Engineer: The target is an HMA domain-containing protein from Thermosphaera aggregans.

Target sequence: MLIGLSFKLLKLKVRSKGCASCTLTAVRHLLKIPGVKGVRAVGDYLIVVMDPSVDHNRVLNNEELNLYYRVVHWEVVEEAPHGFKLSNG

Starting binder: GVRIRILREILEPDPDDPGFVFRFTTLEITDPNGRRFTMLHGRRVPKKDVNPFDLRVEPSMIARALRVVAESNPGFRYSKEVRKSASPNEVIVN

Predicted starting complex, target first:
Amino acid sequence: MLIGLSFKLLKLKVRSKGCASCTLTAVRHLLKIPGVKGVRAVGDYLIVVMDPSVDHNRVLNNEELNLYYRVVHWEVVEEAPHGFKLSNG
Amino acid sequence: GVRIRILREILEPDPDDPGFVFRFTTLEITDPNGRRFTMLHGRRVPKKDVNPFDLRVEPSMIARALRVVAESNPGFRYSKEVRKSASPNEVIVN
Repeated sequence: MLIGLSFKLLKLKVRSKGCASCTLTAVRHLLKIPGVKGVRAVGDYLIVVMDPSVDHNRVLNNEELNLYYRVVHWEVVEEAPHGFKLSNG
Repeated sequence: GVRIRILREILEPDPDDPGFVFRFTTLEITDPNGRRFTMLHGRRVPKKDVNPFDLRVEPSMIARALRVVAESNPGFRYSKEVRKSASPNEVIVN
């Protein structure tokens, strides 16, 4: 069952430090961290998708993230490879 | 079903690495109850892999949108049976 590639998600609940248009800037910097594959922003959350080998502290300690956001809560979750199905009713 | 629609996409060259672009896709996600969510999906991709004239909803966008719906709708279930709408920038998942 654990045969496919999987990703590590770092789910960050954040509060902006008052910069209304800084989300893209922060996301750009996070995307340059080696092994980060994507960043999602929805509501109060930033969700960083990365290779399982990436130390998530590289994201948490990123200077640009911390310049624009206060991380209120964080959580690491493992996610199944892309293309999986949830077919149970 | 869940409706997933691309509202816009921004391609920005990486000034430090001209072979790469930042690809920012803004999605509108409508859950089965008609509630709507906006999600920014950002990636950094090789410039050669991007066709700016071909906006379509990709599997990774669908997967992440369904996660958003599942988190706001306990007990939500779906198959990855994807139905095309009239436009490639929109899909419906049953």

Analyst: All structures and outcomes here come from computer prediction and may differ from real binding.

Engineer: Does K84P push the binder's affinity up or down?

Analyst: Neither, the predictions suggest. The strand lysine has no steady target contact, and proline only grazes the target's S87, N88 and G89. The starting design remains the baseline.

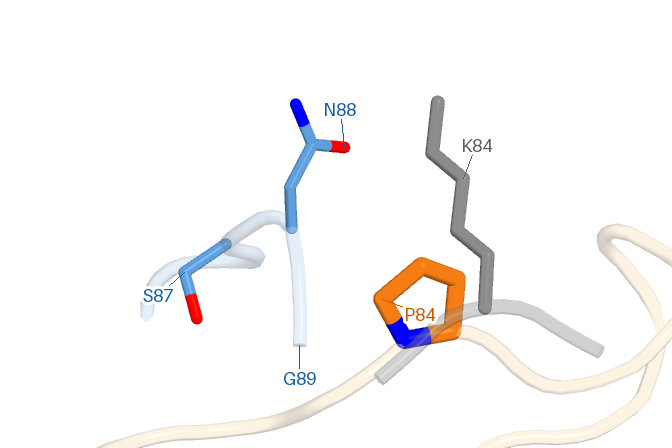
K84P near target S87, N88 and G89, with the old side chain gray, the new one orange and target residues blue. Throughout, dashed lines are the polar contacts of just the one model drawn; the discussion ignores those that don't recur across predictions.

Engineer: Y78L: keep or toss?

Analyst: Predicted binding hardly changes, so the baseline stays. Both side chains merely brush target F84 from a loop, although binder K80 stops packing against that ring.

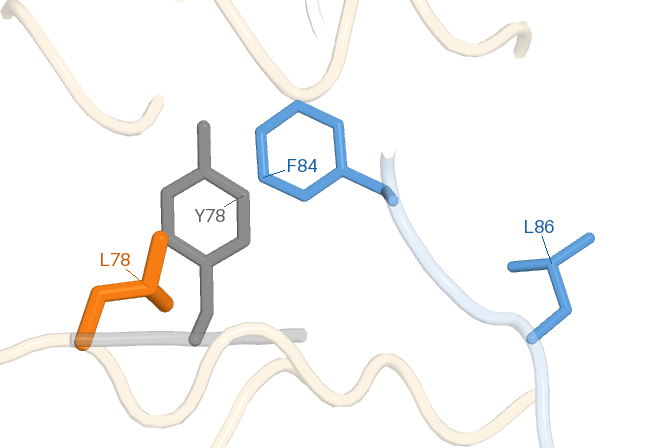
Y78L beside target F84 and L86.

Engineer: Choose one label for F22L: beneficial, detrimental or neutral.

Analyst: Beneficial, as modelled, and it joins the baseline. The strand phenylalanine rests against the target's helical R28, L31 and K32, whereas leucine just skims R28 and K32. Binder D14 and D16 lose their salt bridges to K32, but binder F24 gains target L31, and binder L40 trades packing on A41 for T23 and V27. The smaller residue may let these hydrophobic neighbours settle against the helix.

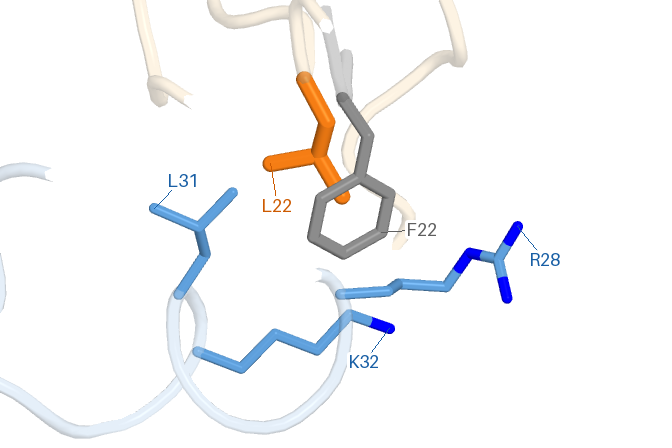
F22L with target R28, L31 and K32.

Engineer: How does G42M alter recognition of the target?

Analyst: Predicted recognition is far worse, with no reliable bound arrangement. The binder's strand glycine forms a backbone hydrogen bond with target V39. Such close strand pairing probably leaves no room for methionine's side chain.

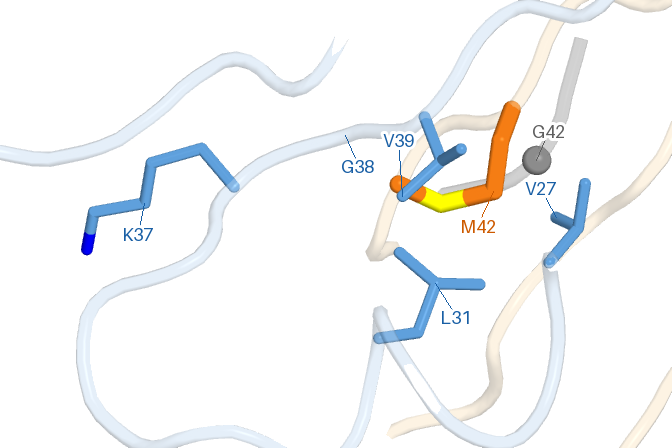
G42M overlaid on the earlier pose, with target V27, L31 and K37 to V39.

Engineer: Would R64Q bind weaker than the baseline, or stronger?

Analyst: Roughly equally, by prediction, so it isn't adopted. This helix arginine forms a salt bridge with target E79 but lies against the similarly charged R40. Glutamine keeps the R40 packing and gives up both attraction and repulsion, which may cancel. Binder D14 and D16 regain K32, while binder L40 loses target V27.

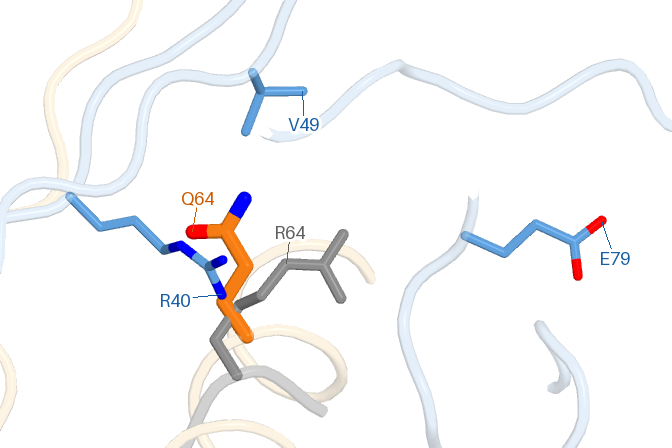
R64Q near target R40, V49 and E79.

Engineer: Do you expect F24T to move affinity up or down?

Analyst: Sharply down, I expect. The strand phenylalanine covers the target's helical L24, V27, R28 and L31. With threonine, the binder adopts a different pose in which this residue only grazes target W74. A small polar side chain apparently cannot replace that broad hydrophobic contact.

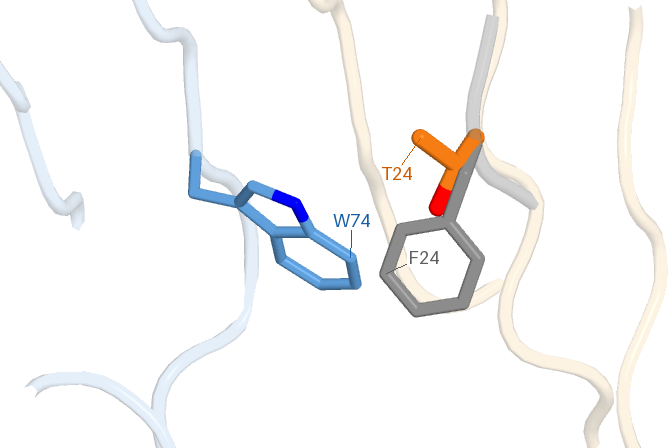
F24T near target W74, with the old binder overlaid on the new pose.

Engineer: Is Y78Q worth keeping?

Analyst: It makes little predicted difference, so the baseline stands. The loop tyrosine now packs against target F84, while glutamine finds no lasting contact. The pose shifts, and binder I62 and K80 also leave F84, suggesting that this packing is dispensable here.

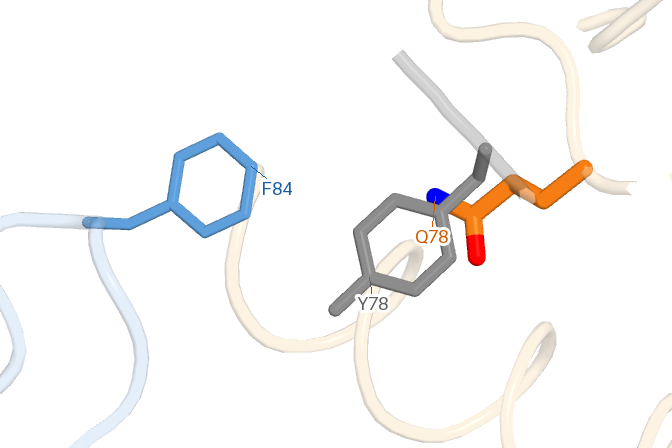
Y78Q beside target F84.

Engineer: Is I10V beneficial, detrimental or neutral?

Analyst: Detrimental, according to the prediction. The strand isoleucine lightly touches target L24, and the shorter valine loses that touch. So faint a contact doesn't readily explain the drop.

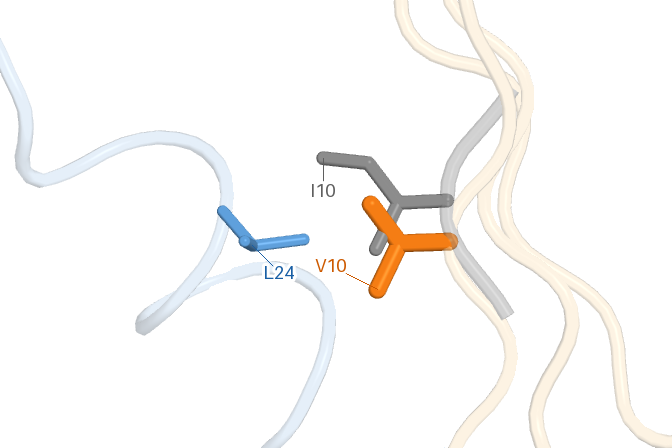
I10V near target L24.

Engineer: What does L40H do to recognition?

Analyst: Modelled recognition deteriorates badly, leaving no trustworthy pose. The strand leucine nestles against target T23, L24 and V27 while its backbone hydrogen-bonds to A41. Histidine's polar, rigid ring probably suits this largely hydrophobic spot poorly.

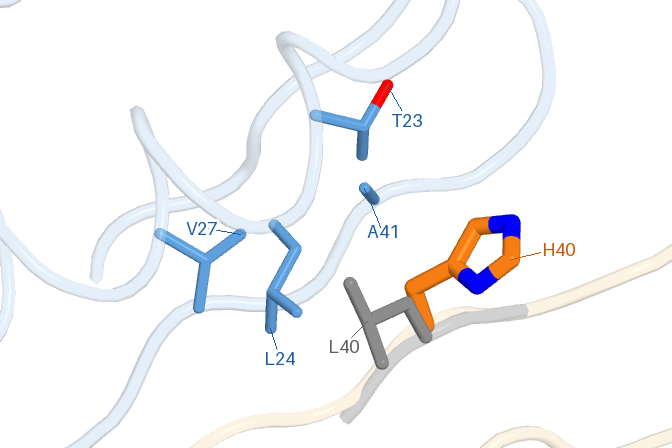
L40H overlaid on the earlier pose, with target T23, L24, V27 and A41.

Engineer: Would L40Y be weaker or stronger than the baseline?

Analyst: Much weaker, the prediction says, again without a dependable pose. Tyrosine brings a large ring and a hydroxyl to where leucine fits between the target's helix and strand, so crowding is a plausible cause.

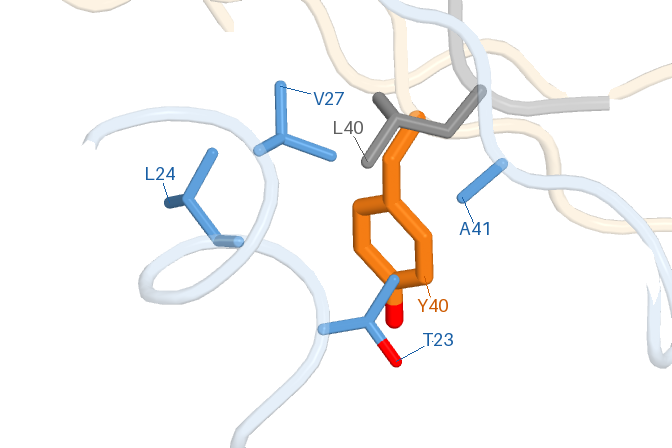
L40Y with target T23, L24, V27 and A41.

Engineer: Which way does R64A push affinity?

Analyst: Strongly up, as computed, making F22L/R64A the baseline. Alanine still packs against target R40, shedding both the repulsion and the E79 salt bridge. Binder R67 gains packing on target L9, though it also nears R40's positive charge, and binder K80 gains G83. Binder H41 and V68 lose target R40 and V42, respectively. Glutamine also removes the charge without helping, so I infer that small size matters.

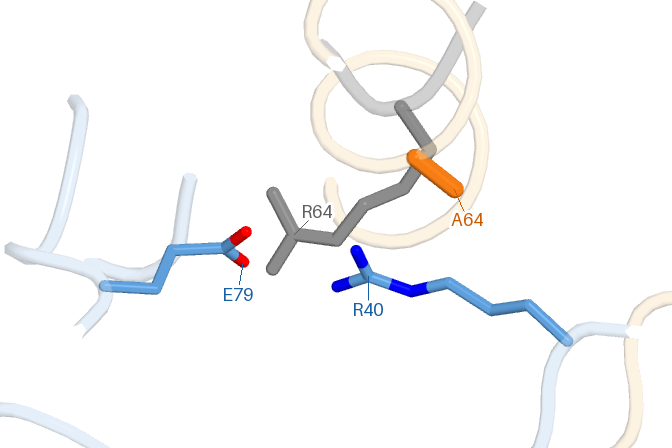
R64A with target R40 and E79.

Engineer: Keep or toss E71R?

Analyst: Toss; predicted binding worsens. The helix glutamate forms a salt bridge with target K11, and arginine replaces that attraction with neighbouring positive charges. Binder K80 also slips off target G83.

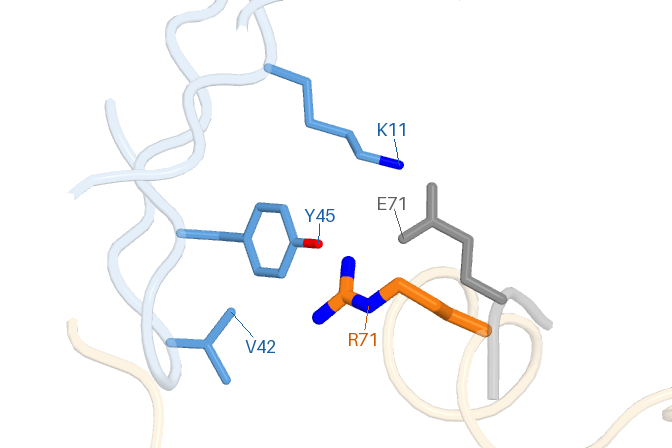
E71R near target K11, V42 and Y45.

Engineer: Which label fits E71L?

Analyst: Detrimental, in the predictions. Leucine only brushes target K11 and I47, and binder V68's renewed packing on target V42 doesn't compensate. Since an uncharged replacement also suffers, the salt bridge itself seems valuable.

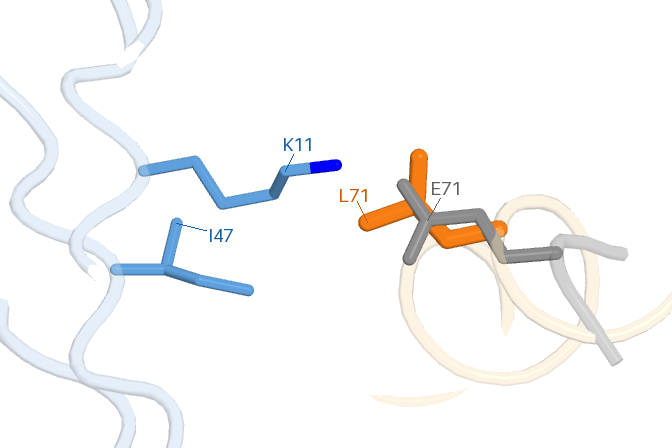
E71L with target K11 and I47.

Engineer: How does E81K affect recognition?

Analyst: Predicted recognition is about the same, and the baseline holds. The strand glutamate hardly reaches target K85, and lysine only skims K85 and S87, while binder K80 loses G83. The position is probably too peripheral for its charge to matter much.

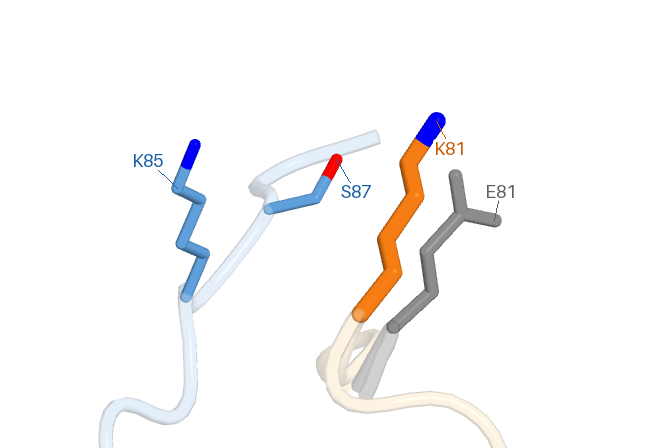
E81K near target K85 and S87.

Engineer: Would A63Q bind more weakly or more strongly?

Analyst: Probably neither, going by the prediction, so alanine stays. From the binder's helix it just touches target E79 and F84. Glutamine packs against both and hydrogen-bonds to the backbone of target A80, while binder P59 gains target H82. The extra contacts bring no clear computed benefit.

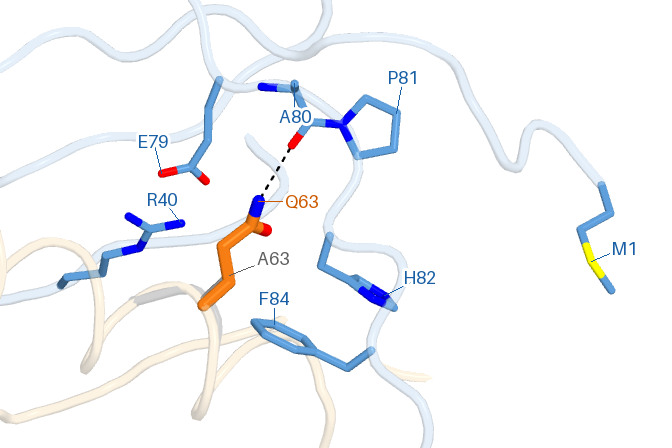
A63Q with target R40, E79 to H82, and F84.

Engineer: And K80V, up or down?

Analyst: Predicted affinity stays about level, as does the baseline. The loop lysine packs against target G83 and F84, with a backbone hydrogen bond to K85. Valine retains only a faint touch on K85, and binder K84 loses target L86. This end of the target again seems forgiving.

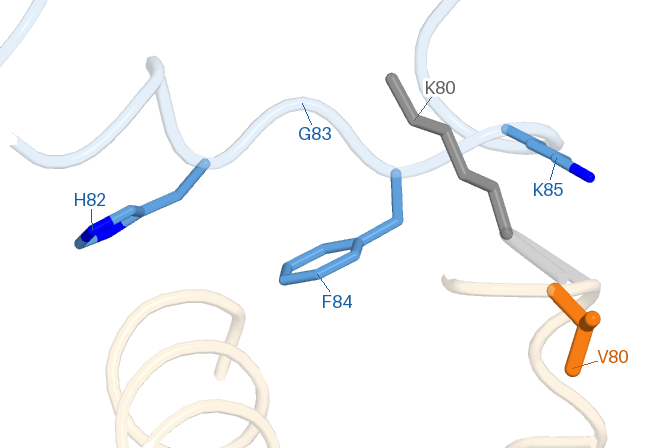
K80V beside target H82 to K85.

Engineer: L40W: keep or toss?

Analyst: Toss; predicted binding is far worse. Tryptophan preserves the backbone bond to target A41 and packs against L24, V27 and A41, but loses T23. Binder F24 loses target R28 and L31, although binder D16 regains K32 and L22 packs on R28. The bulky ring may disturb F24's seating, consistent with all three ring replacements faring badly here.

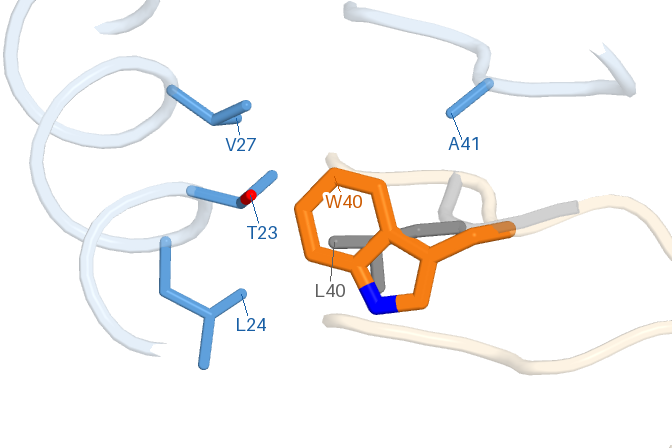
L40W with target T23, L24, V27 and A41.

Engineer: Which design is best overall?

Analyst: F22L/R64A, predicted to bind far better than the start, with a confidently modelled interface.

Final binder: GVRIRILREILEPDPDDPGFVLRFTTLEITDPNGRRFTMLHGRRVPKKDVNPFDLRVEPSMIAAALRVVAESNPGFRYSKEVRKSASPNEVIVN

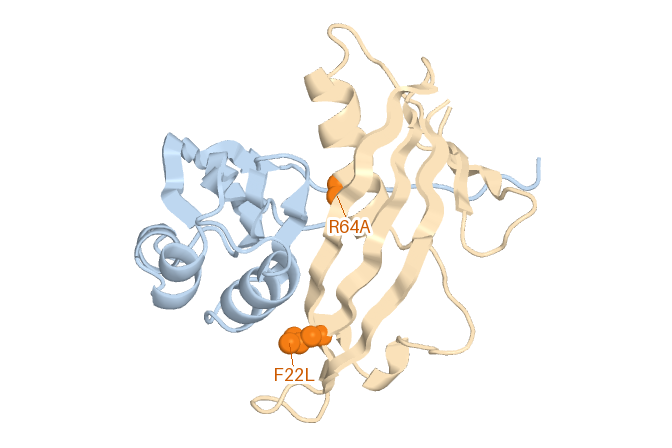
The final complex, with the target pale blue, the binder pale orange and the substituted side chains as orange spheres.

Engineer: What does this target want from a binder?

Analyst: The predictions favor a binder strand paired with target V39 and A41, alongside hydrophobic cover for the helix spanning target T23 to L31. On the binder, that means glycine at 42, leucine at 40 and phenylalanine at 24, with leucine preferred to phenylalanine at 22 and isoleucine to valine at 10. The binder's helix does best with small alanine at 64, facing target R40, and negative glutamate at 71, facing target K11. Binder E12 and R67 also form salt bridges with target R28 and E79, though neither is varied here.

The predictions argue against bulk at binder position 42, rings at 40, a small polar residue at 24 and losing the negative charge at 71. Substitutions facing the target's tail, around F84, make little computed difference, even when they add contacts.